The target was a DUF4160 domain-containing protein from Bacillota.

Target sequence: MPELCRFYNIVIKMIYSDNGQHNKPHFHVYYAEFEASVGVDGELLAGSLPVKQLKLVQAWAAIHEEELYKAWNMAVKNVPFGKIEPLR

Starting minibinder sequence: AKKVKEKIKKAGLTKEQFQEFLEALFKQGDDFDDDNLAEAVRDIAKKMGFKKTSADQLVKIFQAL

Predicted starting complex, target first:
């Protein structure tokens, strides 16, 4: 599962093909022992994150919405996608 | 997502200012939950010199996420 972005020990990944359970554009988030699936629209689809990290990911996704949709469209076609600018 | 971008504009902030706010909230803010989210957001907004109206809008954005 290739990495899109990494900041503040949060790792964001997107898969190359549909996972079946989440048919909307989404990405995977890893932070410490937590895992979550988050829609490009910011909806928490599965798993959990501490409140602060969830809000940061949702806000980050909102300002990178176009890039995330582009990455999703490439991923579903098994085409390599570029990384997205992290928070610093 | 589209609503968040519009709310950022209503807050009087550029995308870059909002990103700087996010970075400050993560680096300088304490951990927060839904119960103290508004205080955490306002503390950082005050530190960054945002107007009260902008801080109010930032709280609304994070409460709606």
């Amino acid at each position: 599962m290739p990495e899109l972005c990494r900041f503040y020990n949060i790792v964001i990944k997107m898969i190359y093909s549909d996972n079946g359970q989440h048919n909307k554009p989404h990405f995977h988030v890893y932070y410490a022992e937590f895992e979550a699936s988050v829609g490009v629209d910011g909806e928490l689809l599965a798993g959990s994150l501490p409140v602060k990290q969830l809000k940061l990911v949702q806000a980050w996704a909102a300002i990178h919405e176009e890039e995330l949709y582009k990455a999703w469209n490439m991923a579903v076609k098994n085409v390599p996608f570029g990384k997205i600018e992290p928070l610093r | 997502a589209k609503k968040v971008k519009e709310k950022i504009k209503k807050a009087g902030l550029t995308k870059e200012q909002f990103q700087e706010f996010l970075e400050a909230l993560f680096k300088q803010g304490d951990d927060f939950d839904d119960d103290n989210l508004a205080e955490a957001v306002r503390d950082i907004a005050k530190k960054m010199g945002f107007k009260k109206t902008s801080a109010d809008q930032l709280v609304k954005i994070f409460q709606a996420l």

All structures and outcomes described here were computed, so each verdict reflects a prediction and not a measured affinity.

In round 1, K5F+D35E weakened predicted binding, and the starting design remained the incumbent. Lys5, in the binder's first helix, had formed a salt bridge with target Glu65, whereas phenylalanine lay against target Ile63. Binder position 35 made no lasting contact with either side chain, which left the lost charge pair as the likelier cause.

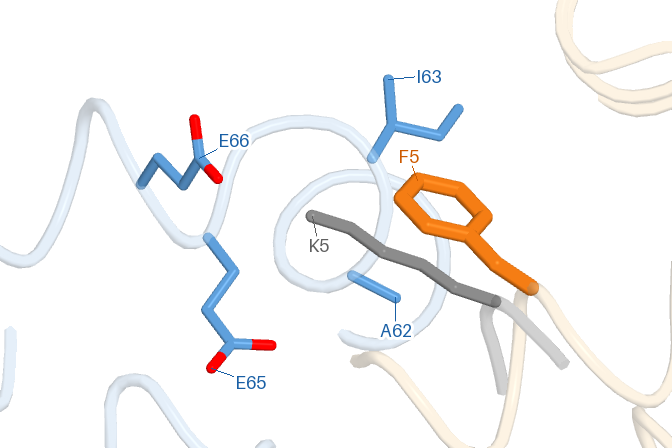
K5F near target Ile63 and Glu65, with the old side chain in gray, the new one in orange and target residues in blue. Here and below, any dashes link polar atoms that lie close in one sampled model; a bond that most other predictions lack is treated as absent in the text.

Round 2 introduced F26A+D33T+L37Q, which strengthened predicted binding and gave a new incumbent. In the binder's second helix, Ala26 still touched target Tyr8 and Leu56, although its backbone no longer bonded to target Lys52. Gln37, in the third helix, added a hydrogen bond to target Lys55 that a leucine side chain could not make, and binder Asp34 gained a salt bridge to the same lysine. Binder position 33 stayed peripheral. Reduced bulk and better polar pairing may both have helped.

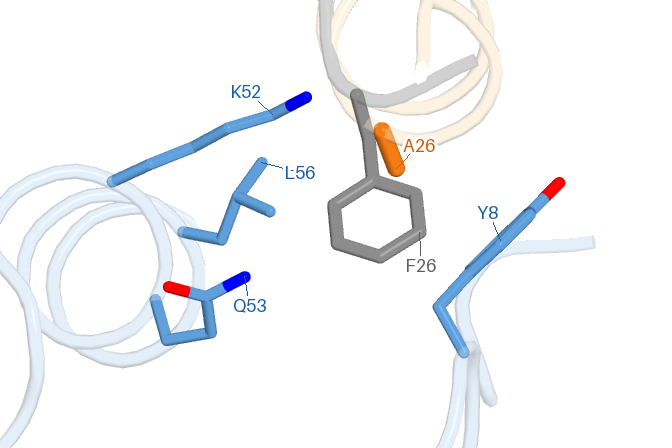
F26A beside target Tyr8, Lys52, Gln53 and Leu56.

With F18L+G29Q+F32R, round 3 produced much weaker predicted binding. Leu18, in the binder's second helix, touched target Ile63 but lacked the phenylalanine's reach to Ala59. In the following loop, Arg32 gave up the packing on target Val51 and Lys52, while position 29 stayed marginal. The binder also shifted on the target, plausibly because two hydrophobic supports had been reduced together.

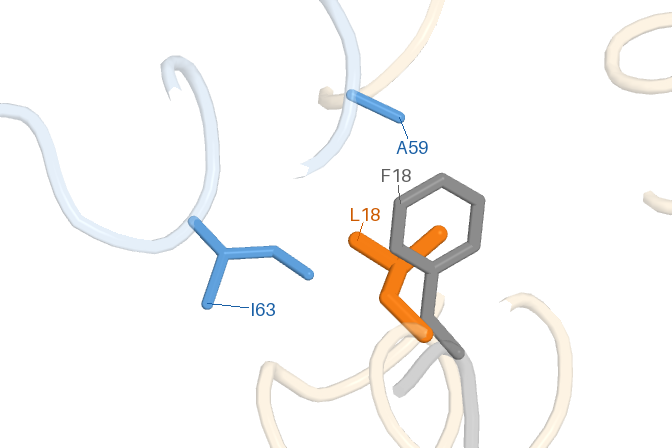
F18L with target Ala59 and Ile63.

The round 4 mutations, E23I+A26I+D34L, were predicted to be severely damaging. Binder Ile23, in the second helix, still lay against target Leu87 and Arg88 but could not reproduce the glutamate's hydrogen bond to the Arg88 backbone. Binder Leu34 traded the salt bridge with target Lys55 for contact with Val51, and binder Ile26 restored the backbone bond to target Lys52. The added hydrophobic surface apparently did not offset the lost polar contacts or possible crowding.

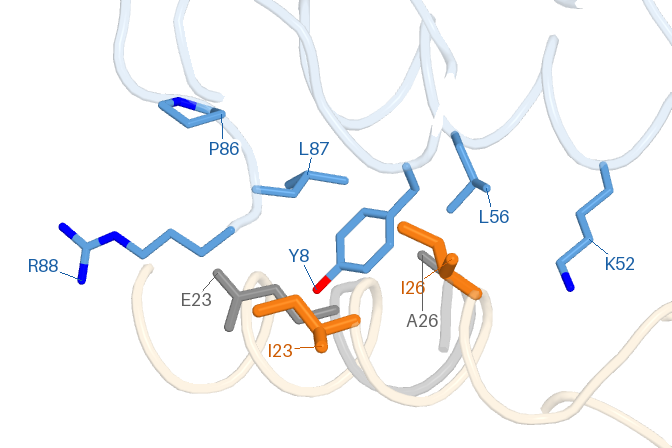
E23I and A26I among target Tyr8, Lys52, Leu56, Leu87 and Arg88.

In round 5, A1F+D30F+F32K made the design far less likely to bind, by the model. The binder's N-terminal residue left target Glu65 for Asp41, Gly42 and Gln58. In the binder loop, Phe30 lost a backbone hydrogen bond to target Lys52, and Lys32 disengaged as arginine had. A positive charge probably suited the neighbourhood of target Lys52 and Lys55 poorly, although its effect was not isolated.

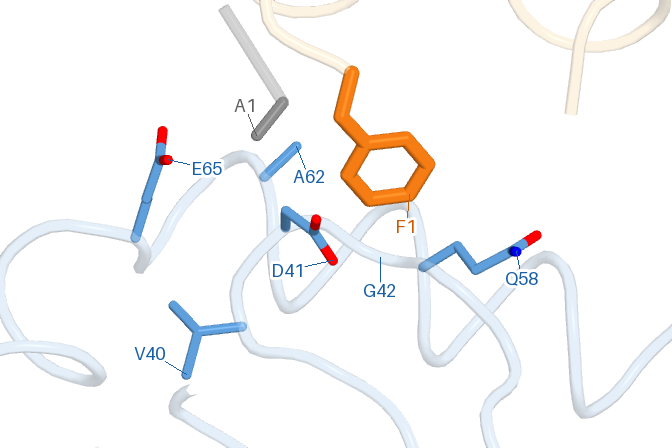
A1F near target Asp41, Gly42, Gln58 and Glu65.

Round 6 tested F18N+E23K, and predicted binding was much weaker. The small, polar Asn18 of the binder retained target Ile63 but not Ala59. Binder Lys23 lay against target Phe7, Tyr8 and Leu87, abandoning the bond to the Arg88 backbone. Either the missing ring or the charge reversal could have been responsible.

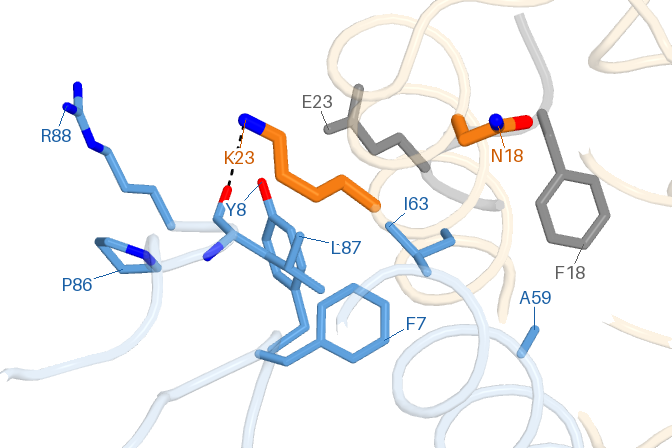
F18N and E23K with target Phe7, Tyr8, Ala59, Ile63, Leu87 and Arg88.

For A26E+D34P in round 7, the prediction was again heavy damage. Binder Glu26 reached target Ile10 and hydrogen-bonded to Gln53, but left Tyr8. Binder Pro34 could form no salt bridge, and binder Glu23 lost its hold on target Arg88. Placing a carboxylate among hydrophobic side chains may have cost more than the new bond returned.

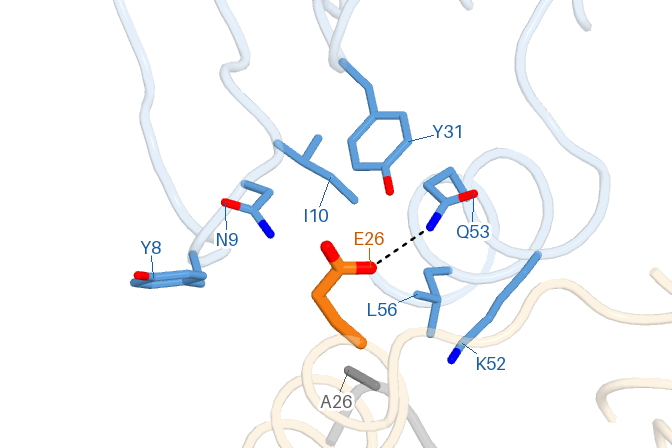
A26E amid target Tyr8, Ile10, Gln53 and Leu56.

Round 8 combined A26D+F32Y+F62Y, leaving the design much less likely to bind in the model. Previously, binder Ala26 and Phe32 had rested on largely nonpolar patches, and Phe62, in the fourth helix, on target Lys55. All three positions became more polar, but the binder could not be placed reliably, so no new contacts explained the result.

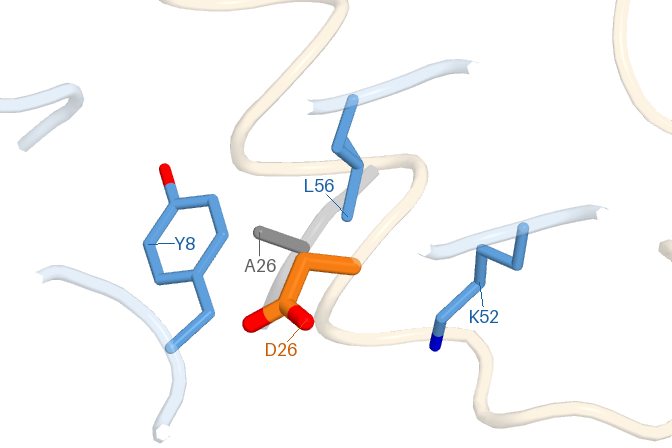
A26D with target Tyr8, Lys52 and Leu56.

In round 9, A1S+Q19R was predicted to be advantageous, and both mutations entered the incumbent. Gln19, in the binder's second helix, had simply rested on target Ile63. Arginine kept that contact and added hydrogen bonds to target His64 and the backbone of Pro86, as its length and multiple donors allow. Binder Ser1 only brushed the target where alanine had packed against Glu65, making the arginine the more plausible, though unproven, source of the gain.

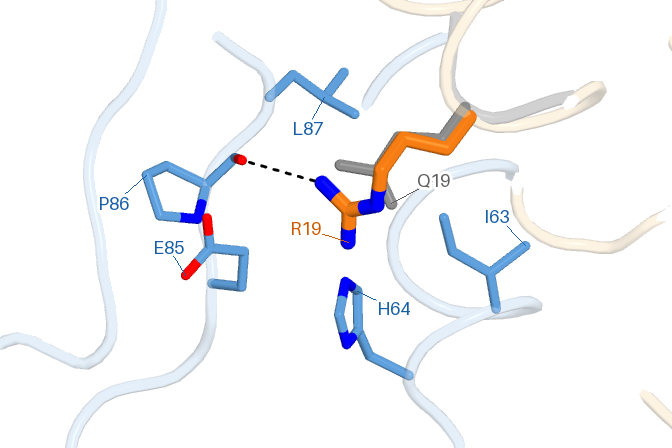
Q19R beside target Ile63, His64 and Pro86.

D30P+F32L, in round 10, left predicted binding about the same and was not carried forward. Binder Leu32 covered target Val51 and Lys52 as phenylalanine had, suggesting that a hydrophobic side chain sufficed without a ring. Binder position 30 barely met the target before or after. The salt bridge from binder Asp34 disappeared at no evident net cost.

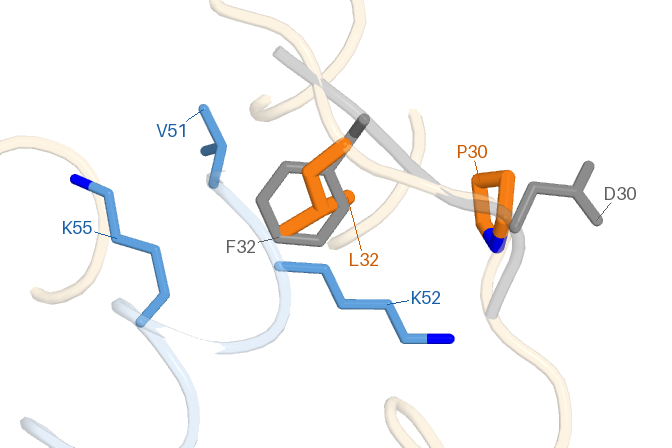
D30P and F32L near target Val51, Lys52 and Lys55.

Round 11 brought V4S+R19Y+Q63N and a large fall in predicted binding. Binder Tyr19 still bonded to target His64 and gained packing on Leu87 and Arg88, but missed the Pro86 backbone. Ser4 loosened the first helix's contact with target Ala62, and binder Lys5 and Lys15 lost their links to target Glu65 and Ile63, respectively. Since binder position 63 had hardly participated, the damage seemed to lie along the first two helices.

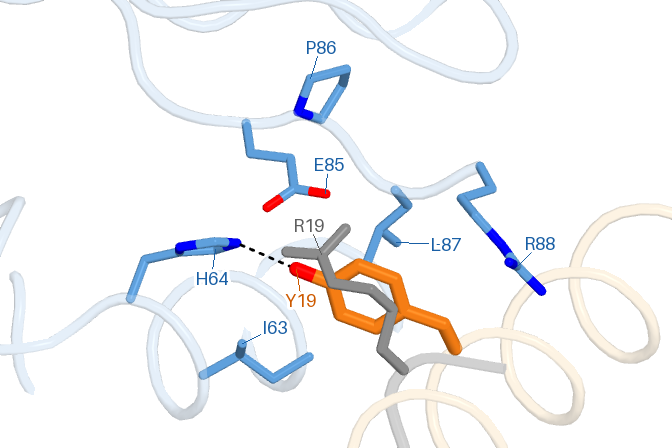
R19Y among target Ile63, His64, Pro86, Leu87 and Arg88.

In round 12, R19Q+A26F+T33D restored three starting residues and made predicted binding far weaker. Binder Gln19 lacked both of the arginine's hydrogen bonds, while position 33 stayed at the fringe. Binder Phe26 touched more of the target than alanine had, adding Ile10 and a backbone bond to Lys52. The result supported the pairing of Arg19 and Ala26 in the binder without separating their contributions.

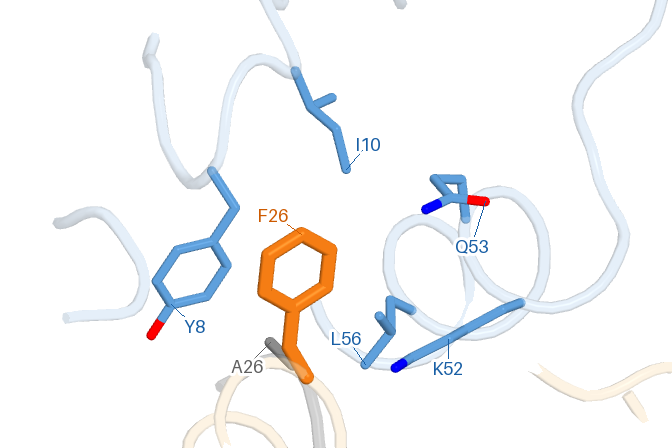
A26F beside target Tyr8, Ile10, Lys52 and Leu56.

The round 13 pair, G29A+I44V, was predicted to be tolerated, with no clear gain, and the incumbent stood. Binder Ala29 lost the glycine's glancing contact with target Lys52, and position 44, in the third helix, remained off the interface. Such modest changes away from the main contacts presumably had little to disturb.

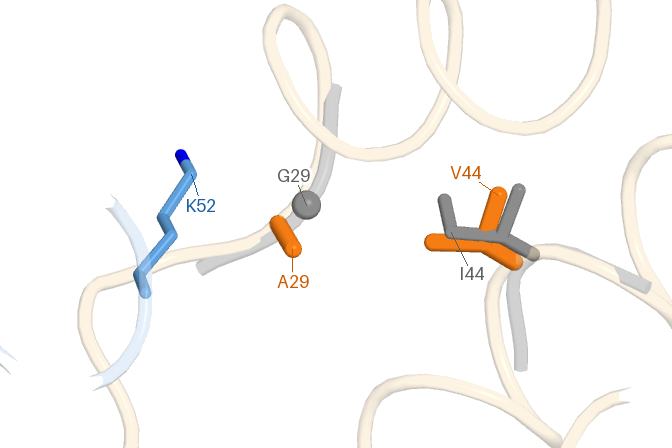
G29A and I44V, shown with target Lys52.

After D30P+M48Q+K52R in round 14, the design was about as likely to bind as before, by the model, and was not adopted. Binder positions 48 and 52, in the third and fourth helices, had no persistent target partner, and Pro30 only grazed target Lys52. As in rounds 10 and 13, binder Asp34 lost its salt bridge, which therefore appeared dispensable.

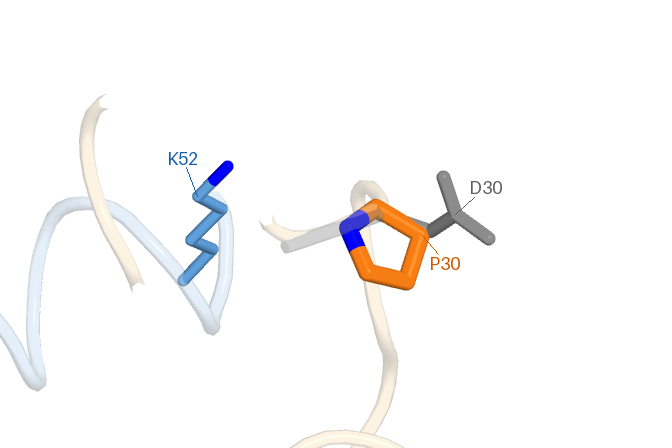
D30P next to target Lys52.

Round 15 examined A26Y+Q37E, which was predicted to be highly damaging. Binder Tyr26 kept target Tyr8 and Leu56 and added a backbone bond to Lys52. Binder Glu37 formed a salt bridge with target Lys55, which the glutamine by then scarcely touched. Farther away, however, binder Lys5 lost its salt bridge, and binder Lys15 and Arg19 lost interactions with target Ile63. The large ring may have altered how the binder sat, but the local contacts alone did not explain the decline.

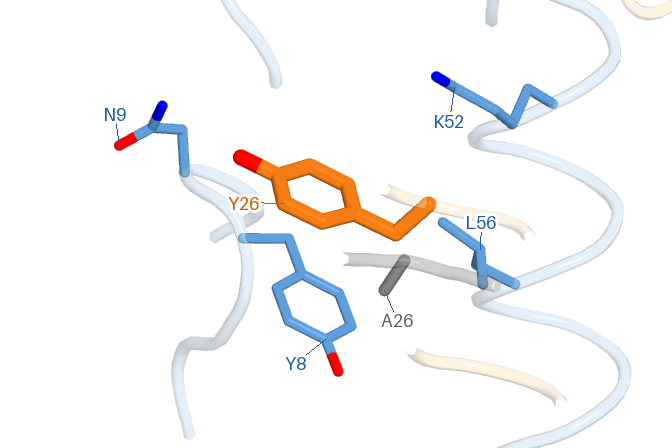
A26Y with target Tyr8, Asn9, Lys52 and Leu56.

In round 16, F18L+R19L+F32Y sharply weakened predicted binding. Both binder leucines touched only target Ile63, forfeiting the packing on Ala59 and the hydrogen bonds to His64 and Pro86. Binder Tyr32 retained target Val51 and Lys52 and added Lys55, so the second-helix losses offered the readier explanation, although a cost from the hydroxyl could not be excluded.

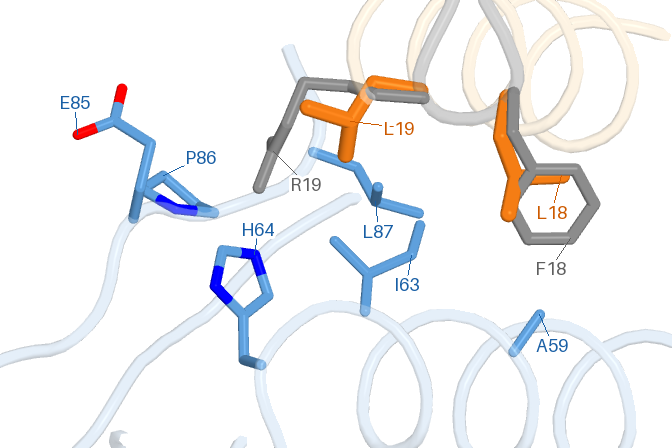
F18L and R19L near target Ala59, Ile63, His64 and Pro86.

The best design overall was the incumbent from round 9, carrying A1S+Q19R+F26A+D33T+L37Q. Its predicted binding was far stronger than that of the starting design, and its interface was modelled with confidence.

Final sequence: SKKVKEKIKKAGLTKEQFREFLEALAKQGDDFTDDNQAEAVRDIAKKMGFKKTSADQLVKIFQAL

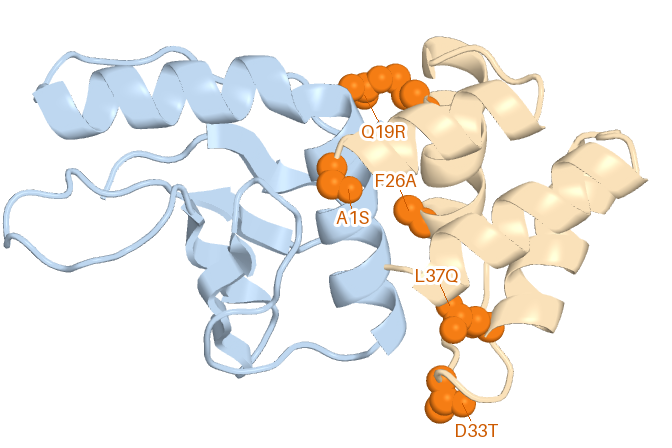
The whole final complex, with the target in pale blue, the binder in pale orange and side chains that differ from the start as orange spheres.

The predictions favored an interface carried by the binder's second helix. There, Phe18 and Leu22 supplied hydrophobic cover for target Ala59, Ile63 and Leu87, Arg19 reached target His64 and the Pro86 backbone, and Glu23 bonded to the backbone of target Arg88. A small side chain was preferred at binder position 26, facing target Tyr8 and Leu56. Outside this helix, the better designs kept phenylalanine or leucine at binder position 32 against target Val51 and Lys52, and a lysine at position 5 opposite target Glu65. Binder Phe62 and Leu65 completed the packing around target Lys55, although their requirements were not established.

The predictions disfavored designs with bulk or negative charge at binder position 26, positive charge at 32, a smaller residue at 18, or replacements for Arg19, Glu23 or Lys5. Because mutations always came in groups, each preference remained an inference. Overall, the model favored closely fitted hydrophobic side chains flanked by specific polar bonds, and extra contacts did not help when they came at the expense of that arrangement.